The target is the DNA mismatch repair protein MutT from Phenylobacterium.

Target sequence: MAPPQFGLPEDGRAWPERPSAFGLARRGQRLALVEIGDPAEQVWLALPGGGLEPGESAEVALVREFAEETGLVVRPTGLVGDSSDRVIINAGRAFNVRGRFFAVDILGPAPGGATEPDHRLVWKTPLEAIRGLHRPSHAWAVVEWLRGLQGAGGHSRPARGQGRRTS

Starting binder: LDDNFVKTNIKYTESDISLDFYEENLDDATAVFDGKGKLKSAIFELKDGVYVVMDTEGNFTTYRRKEQ

Backbone model:
Amino acid sequence: MAPPQFGLPEDGRAWPERPSAFGLARRGQRLALVEIGDPAEQVWLALPGGGLEPGESAEVALVREFAEETGLVVRPTGLVGDSSDRVIINAGRAFNVRGRFFAVDILGPAPGGATEPDHRLVWKTPLEAIRGLHRPSHAWAVVEWLRGLQGAGGHSRPARGQGRRTS
Amino acid sequence: LDDNFVKTNIKYTESDISLDFYEENLDDATAVFDGKGKLKSAIFELKDGVYVVMDTEGNFTTYRRKEQ
Repeated sequence: MAPPQFGLPEDGRAWPERPSAFGLARRGQRLALVEIGDPAEQVWLALPGGGLEPGESAEVALVREFAEETGLVVRPTGLVGDSSDRVIINAGRAFNVRGRFFAVDILGPAPGGATEPDHRLVWKTPLEAIRGLHRPSHAWAVVEWLRGLQGAGGHSRPARGQGRRTS
Repeated sequence: LDDNFVKTNIKYTESDISLDFYEENLDDATAVFDGKGKLKSAIFELKDGVYVVMDTEGNFTTYRRKEQ
């Protein structure tokens, strides 16, 4: 089954690949998420993570981004799946964000805490995350992570039903 | 869901549905998106044959397949 691709392409526009890594960190009944932006205006909810720097593996990028954004040191424990979003940012620059999503263990607080100013760690249930995550690839990843918890059936990918299309 | 399903009277609240609940009861899960890529619902298929549908506001509806 091909990885889910979100975001409709526009004719004549390039969508350069942006390799990225994101983590699903459980503590009790909740997942670590980040609120991005000004709380007085509008915040976007996301899984912690971001783009790879030149020469970084996905796992190294994930650990670095997770610490910067949340103040938590994590260790990847398994690949949940891959999913991509076409996004347009500043001045019409377009990317295809190619996300790798990992289950992670939390090892402890990072010395010096979080260092990304517009990111705030929050803890939400998986259901709250599914409803609230801004990017559809991130919501998809939470559902995939839930499928993997029980291990029954032997399914390693979604067997059916992913919505990249209209109604 | 489609014509092959009927609503049940089984009621779940968000507090009933925890990670422990999923570890014990989940058979499959599917996210449903609209054509703009926005989440419409999530469908959780439980081992006892109940389907739990969560909408974007956190309302739950339960279904079973018709046995006819």

Every structure and binding effect described here was computed, and none was measured.

Our calculations indicated that Phe33→Trp disfavored complex formation. On the binder's second strand, Phe33 had nestled against the target's Phe6, Pro136, Trp140 and Gly163. Tryptophan kept only Phe6, and the binder's Leu39 also let go of target Ile130. The larger ring was probably a poor fit for this mostly nonpolar patch, and the starting design remained the incumbent.

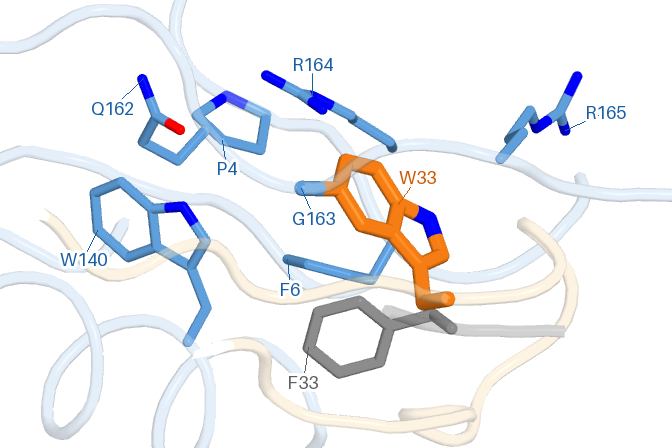
Phe33→Trp near the target's Phe6, Trp140 and Gly163, with the old side chain in gray, the new one in orange and target residues in blue. Each close-up shows one of several predicted models, with close polar atoms joined by dashes; the description keeps to bonds found in a majority of the models.

The mutant Glu14→Arg/Ala42→Arg came back with a steep drop in predicted affinity. From its loop, Glu14 had leaned on target Leu127 and formed a salt bridge with Arg131, despite the like charge of nearby Glu128. Ala42, on the third strand, had only grazed target Ile130. The mutant could not be placed reliably. An arginine at 14 might repel the former bridging partner, and one at 42 might crowd a greasy surface, but the two effects could not be separated.

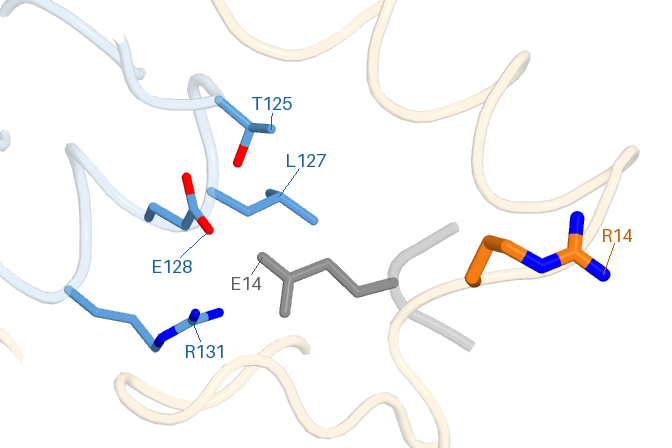
Glu14→Arg laid onto the earlier design's pose, beside the target's Thr125, Leu127, Glu128 and Arg131.

In the model, Asp2→Asn made the binder stickier toward the target. Neither residue made lasting contact from this loop position, although the binder's Asp28 now rested against target Arg147. The change removed a negative charge, but the contacts offered no clear explanation for the gain. This mutant became the incumbent.

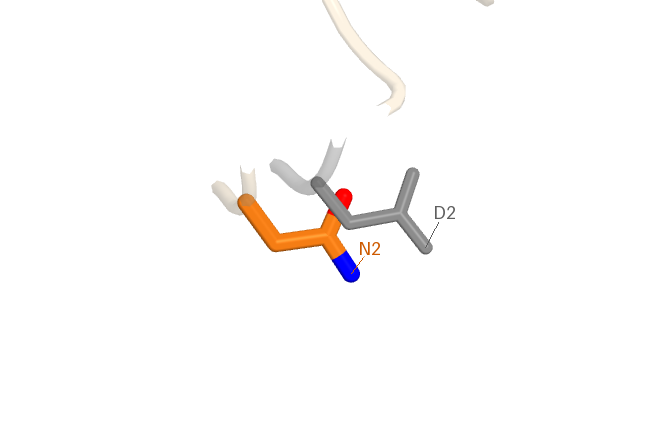
Asp2→Asn, with no target residue close enough to be drawn.

After Ala31→Gln/Phe33→Asn, the predicted affinity was far lower. These second-strand residues had covered nonpolar parts of the target, with Ala31 on Val143 and Phe33 on Phe6, Pro136 and Trp140. With amides at both positions, no convincing binding arrangement emerged. Burying polar groups is costly without hydrogen-bond partners, which may have been the trouble.

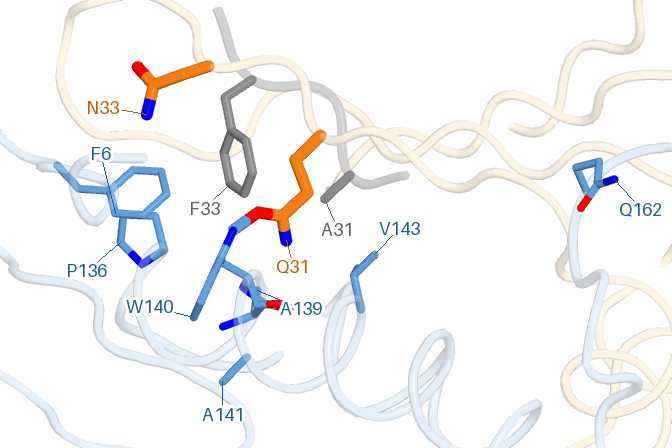
Ala31→Gln/Phe33→Asn among the target's Phe6, Pro136, Trp140 and Val143.

Phe33→Ala fell in the class of compromised predicted affinity. The remaining methyl group just brushed target Phe6, and the binder shifted. Its Ala31 reached target Trp140, its Leu39 traded Ile130 for Phe6, and its Gly37 made a backbone hydrogen bond to target Gly7. Meanwhile, the binder's Asp20 lost a salt bridge to Arg26, and its Met54 left Arg131. Since both a larger and a smaller side chain had done worse, phenylalanine seemed well sized for this spot.

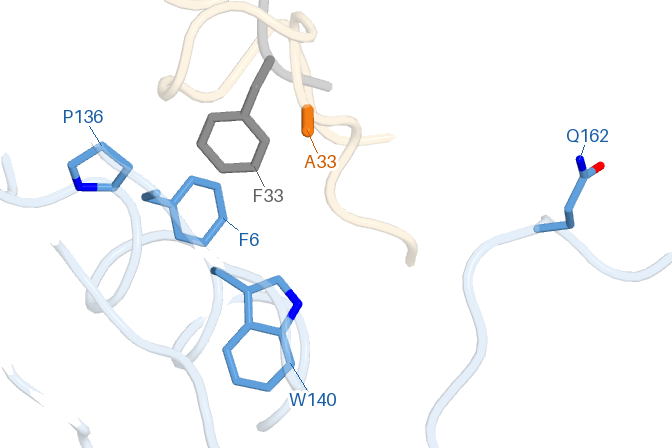
Phe33→Ala facing the target's Phe6, Pro136 and Trp140.

Predicted affinity for the Glu14→Tyr/Ala42→Ile mutant went down sharply. Tyr14 gave up the salt bridge but lay against target Leu127 and Arg131 and hydrogen-bonded to the backbone of Leu127 and Glu128. Ile42 pressed on target Ile130 and Val143, which alanine had hardly reached. Elsewhere, the binder's Tyr22 came off Leu127 and its Met54 off Ile130. The new contacts looked attractive, but perhaps the missing charge pair or the displaced neighbors mattered more.

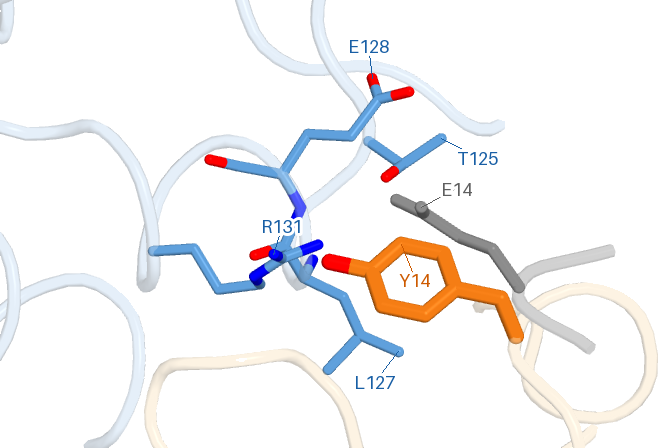
Glu14→Tyr alongside the target's Thr125, Leu127, Glu128 and Arg131.

The calculations showed Leu19→Asp/Asp55→Glu strongly disfavoring the complex. Leu19, on the binder's helix, had tucked in among target Arg26, Gln29, Pro126 and Trp145. Aspartate held only Gln29, and the binder's neighboring Asp20 lost its salt bridge to Arg26. On the fourth strand, Glu55 turned a faint contact with target Arg131 into a backbone hydrogen bond. Putting a charge in leucine's niche was the likelier culprit, though that change was not tested alone.

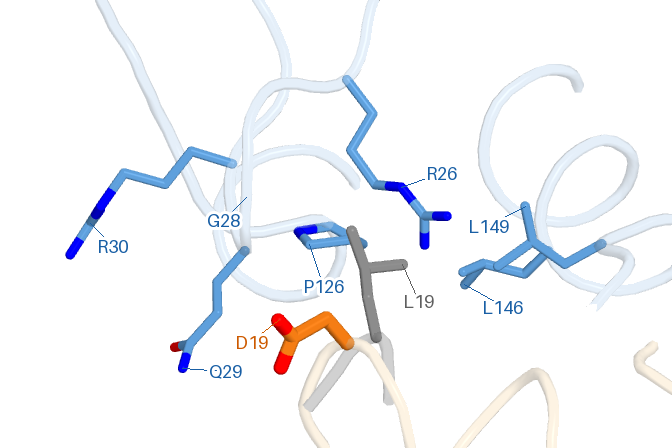
Leu19→Asp near the target's Arg26, Gln29 and Pro126.

The mutant Asp34→Ile/Gly35→Gln was flagged as a much weaker predicted binder. Asp34, on the second strand, had no persistent partner on the target, and Gly35 in the following loop only skimmed target Leu8. Even so, the mutant found no dependable position. The old contacts did not explain this. Aspartate and glycine often support tight turns, so the binder's own shape may have suffered.

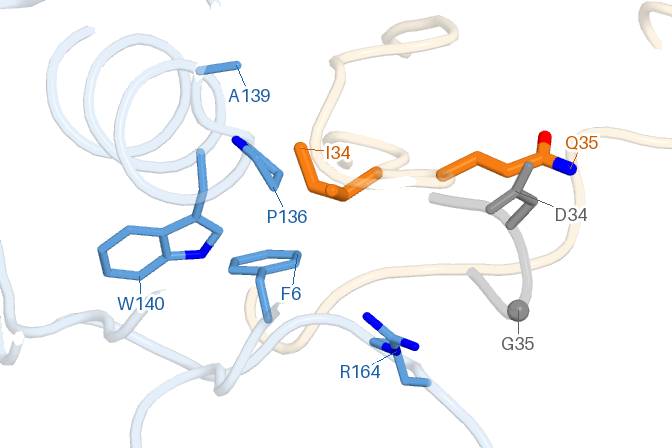
Asp34→Ile/Gly35→Gln overlaid on the earlier design's pose, near the target's Phe6, Pro136 and Trp140.

As modelled, Phe33→Leu/Gly37→Glu left the binder far less sticky, with its placement on the target uncertain. Leucine preserved the greasy character of position 33 but removed the flat ring that had met target Phe6, Pro136 and Trp140. Glutamate put a charge where the loop's Gly37 had lightly touched Phe6 and Pro136. Either change could have spoiled the fit to this patch.

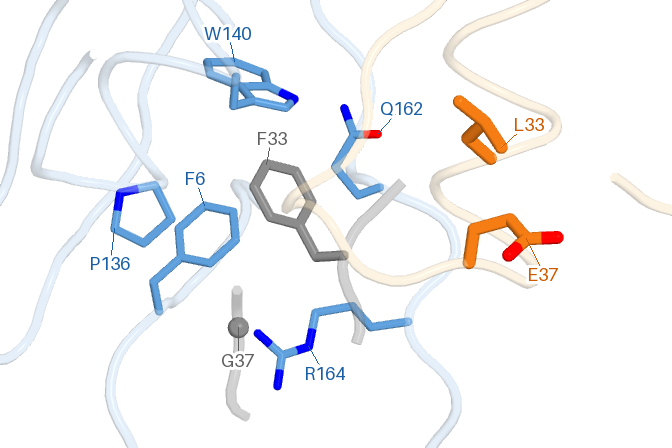
Phe33→Leu/Gly37→Glu overlaid on the earlier design's pose, by the target's Phe6, Pro136 and Trp140.

With Asp27→Phe/Thr56→Ile, the computed affinity was higher. On the second strand, Asp27 had made a backbone hydrogen bond with target Arg157, whereas Phe27 lay against Arg160. Aromatic rings can pair well with arginine's flat, charged end or its carbon chain. Loop residue 56 merely grazed target Arg131 both before and after, so the visible difference was at 27. Both changes passed into the new incumbent.

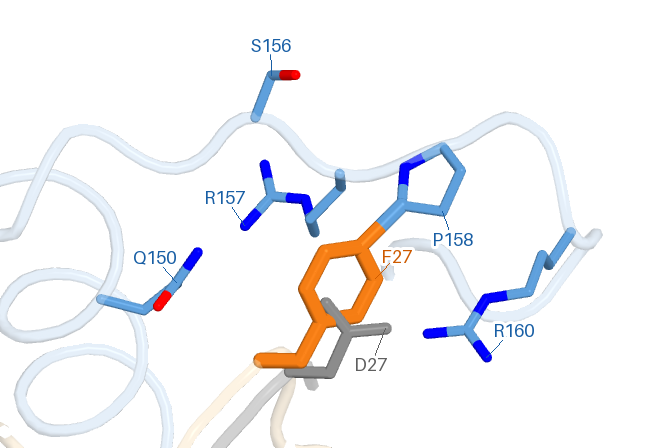
Asp27→Phe near the target's Gln150, Arg157 and Arg160.

Predicted affinity was classed as severely compromised for Phe27→Met/Ala31→Arg. The ring against target Arg160 was gone, and a long, charged side chain replaced the methyl group on target Val143. No trustworthy complex resulted. Both mutants with a larger, polar residue at 31 had now fared badly, suggesting a tight nonpolar space, although each carried another change.

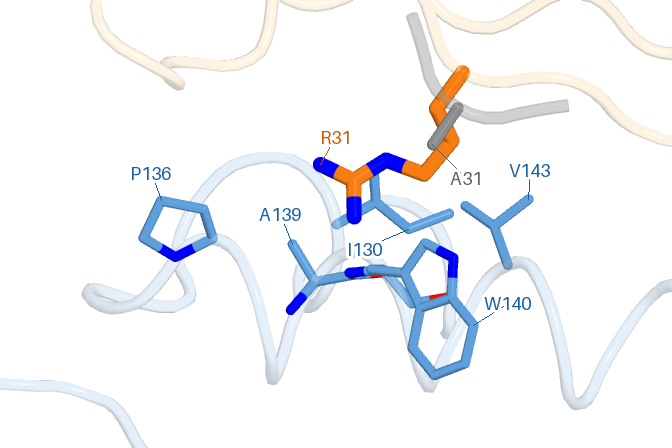
Ala31→Arg among the target's Ile130, Pro136, Trp140 and Val143.

For Phe27→Gln/Thr30→Tyr, predicted affinity went down. Gln27 exchanged the contact with target Arg160 for a backbone hydrogen bond with Gln150. Farther along the strand, Tyr30 leaned on target Arg164, whereas threonine had only brushed Val143. The binder's Asp20 also lost a backbone hydrogen bond to target Gln29. The result was consistent with a benefit from Phe27, but the tyrosine could also have been responsible.

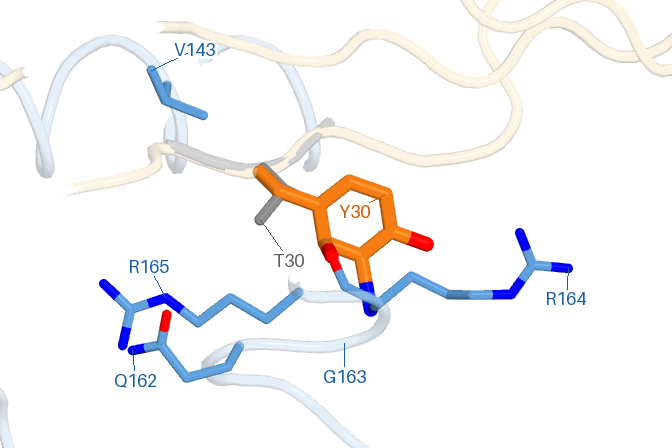
Thr30→Tyr beside the target's Val143, Gly163 and Arg164.

According to the calculations, Ile17→Leu/Tyr22→Leu favored complex formation. Loop residue 17 stayed on target Leu127. In the helix, Tyr22 had spanned target Leu127 and Leu146, while leucine touched only Leu146. The binder's Phe44 moved from Leu146 to Ile130, its Asp20 settled against Gln29, and its Glu23 gained a backbone hydrogen bond with Gln150. A smaller residue at 22 may have let the helix sit more snugly, though the credit belonged to the pair. This mutant took over as the incumbent.

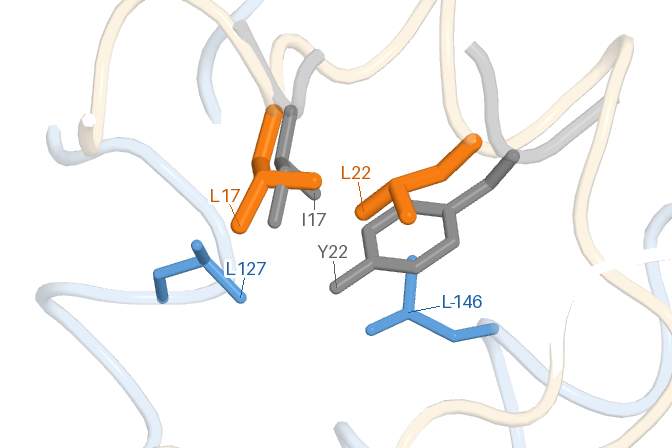
Ile17→Leu/Tyr22→Leu against the target's Leu127 and Leu146.

The mutant Asp20→Lys/Phe44→Leu registered as flat in predicted affinity, and the incumbent stayed. In the helix, Lys20 lost the salt bridge to target Arg26 and kept only a backbone hydrogen bond with Gln29. On the third strand, Phe44 had rested on target Leu127 and Ile130, but leucine just skimmed Leu127 and Leu146. The binder's Leu22 also lost Leu146, and its Glu23 lost Leu149. The contacts did not explain such tolerance, although Glu23 may have been enough to satisfy Arg26.

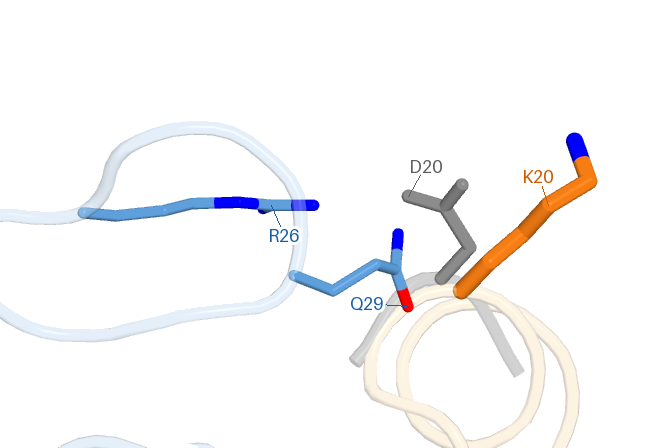
Asp20→Lys next to the target's Arg26 and Gln29.

The model made the binder much less sticky with Ala29→Tyr/Glu57→Asp and could not settle on how it would dock. Ala29, on the second strand, had been in light contact with target Val143 and Arg147, as had the loop's Glu57 with Arg131. Shortening that acid was the milder change, so a lack of room for tyrosine seemed the more plausible cause.

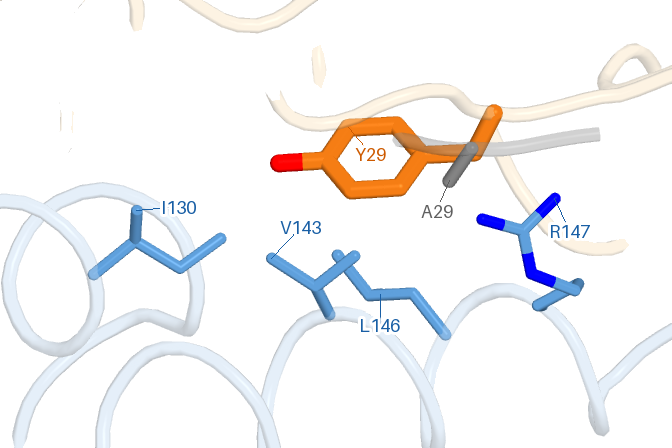
Ala29→Tyr near the target's Val143, Leu146 and Arg147.

After Glu24→Asp/Leu26→Val, the expected affinity was about the same, and neither change was kept. In the helix, residue 24 lost its faint contact with target Gln150. In the next loop, valine no longer reached target Leu146 and only grazed Gln150. The binder's Phe44 swung from Ile130 to Leu146, its Leu22 picked up Leu127, and its Ala29 met Arg147. These nonpolar contacts may have made up for the shorter side chain.

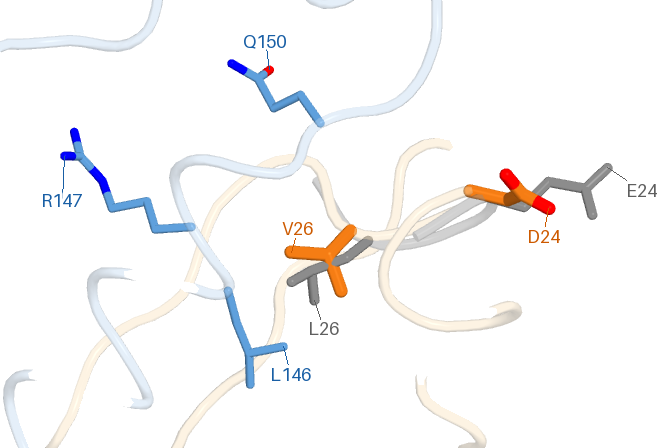
Glu24→Asp/Leu26→Val by the target's Leu146, Arg147 and Gln150.

Ile56→Thr belonged to the class with essentially unaltered predicted affinity. It restored the original loop residue, which brushed target Arg131 just as isoleucine had. This suggested that the earlier gain from Asp27→Phe/Thr56→Ile had come mainly from the phenylalanine. The incumbent kept Ile56.

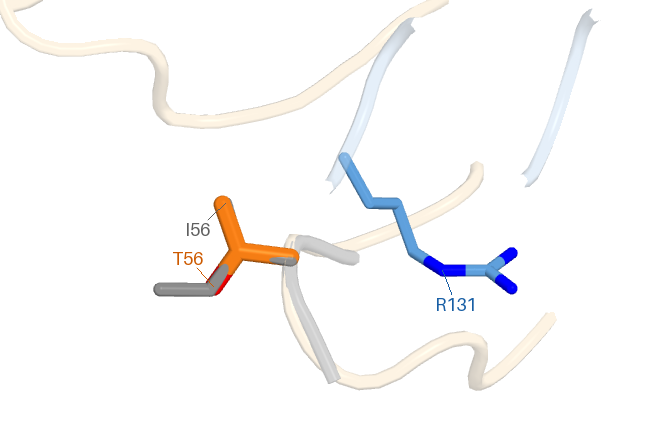
Ile56→Thr beside the target's Arg131.

Predicted affinity for the Glu24→Lys mutant stayed about level, so the incumbent stood. Glutamate had only just reached target Gln150, and lysine found no regular partner. Tolerance of a reversed charge fit a helix position facing mostly solvent.

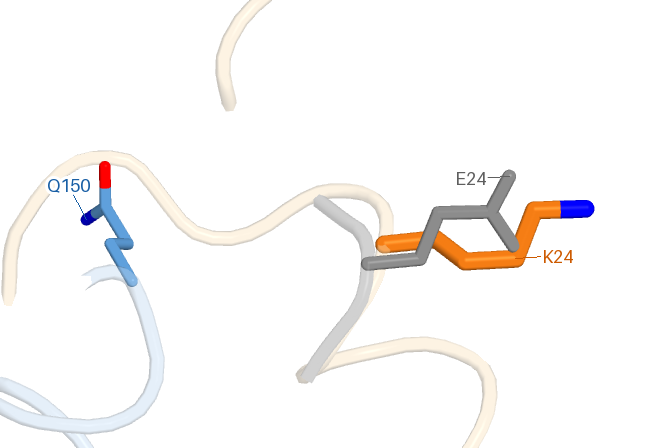
Glu24→Lys near the target's Gln150.

Our calculations found Ser18→Thr/Glu23→Ala roughly neutral toward complex formation. Loop residue 18 grazed target Gln29 in either form. Ala23 kept the helix's contact with target Leu149 but lost the salt bridge to Arg26 and the backbone hydrogen bond with Gln150. The binder's Asp20 was still available to Arg26, so the two acids may have been able to cover for each other. These changes were not carried forward.

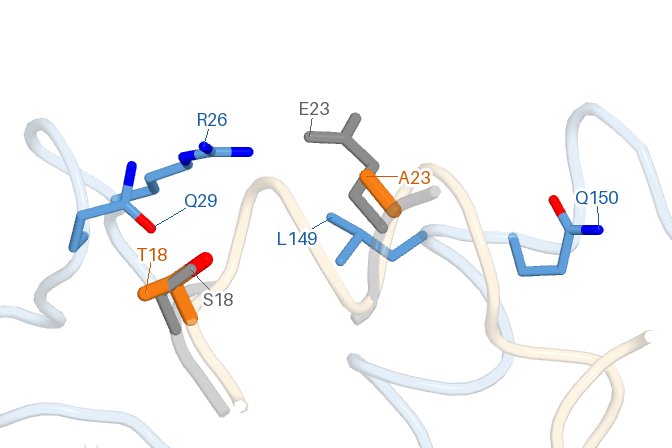
Ser18→Thr/Glu23→Ala with the target's Arg26, Gln29, Leu149 and Gln150.

The best design overall carried Asp2→Asn/Ile17→Leu/Tyr22→Leu/Asp27→Phe/Thr56→Ile. It was predicted to bind far better than the starting design, through a confidently modelled interface.

Final binder: LNDNFVKTNIKYTESDLSLDFLEENLFDATAVFDGKGKLKSAIFELKDGVYVVMDIEGNFTTYRRKEQ

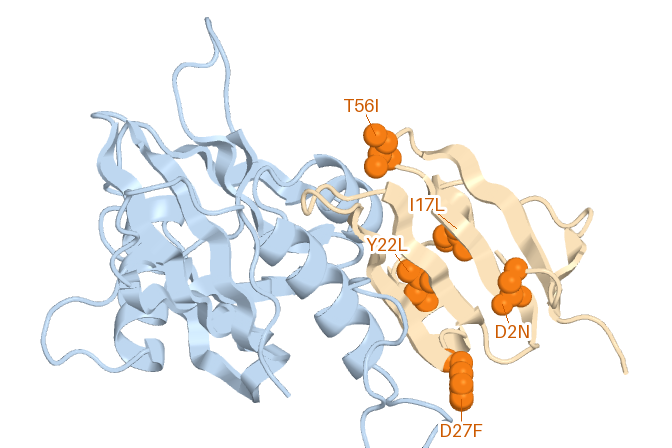
The whole final complex, with the target in pale blue, the binder in pale orange and the side chains that differ from the start as orange spheres.

Taken together, the predictions favored a binder that covered this target's nonpolar surfaces with side chains of the right size. The clearest preference was for phenylalanine at binder position 33, against target Phe6, Pro136 and Trp140. Binder Leu19 appeared to anchor the helix by target Pro126 and Trp145. The binder's Leu17, Leu39, Phe44, Met54 and Phe60 covered the target's Leu127 and Ile130, while its Leu22 and Leu26 met Leu146. Phenylalanine was also favored at binder position 27, although its contact with target Arg160 was not a steady feature of the final model.

Around that core, the binder's acids met the target's arginines: Glu14 with Arg131, Asp28 with Arg147, and Asp20 and Glu23 with Arg26. Glu14 looked worth keeping, while either acid facing Arg26 seemed dispensable with the other present. Binder positions 24 and 56 tolerated the alternatives tried, and position 2 did better with asparagine for no evident reason.

The predictions argued against resizing binder residue 33, placing a charge at 19, enlarging the alanines at 29, 31 and 42, or disturbing Asp34, Gly35 and Gly37. Apart from position 33, those warnings came from paired changes and were less certain. On the whole, the predictions favored keeping the binder small where it lay close to the target, since extra bulk could add contacts and still worsen the design.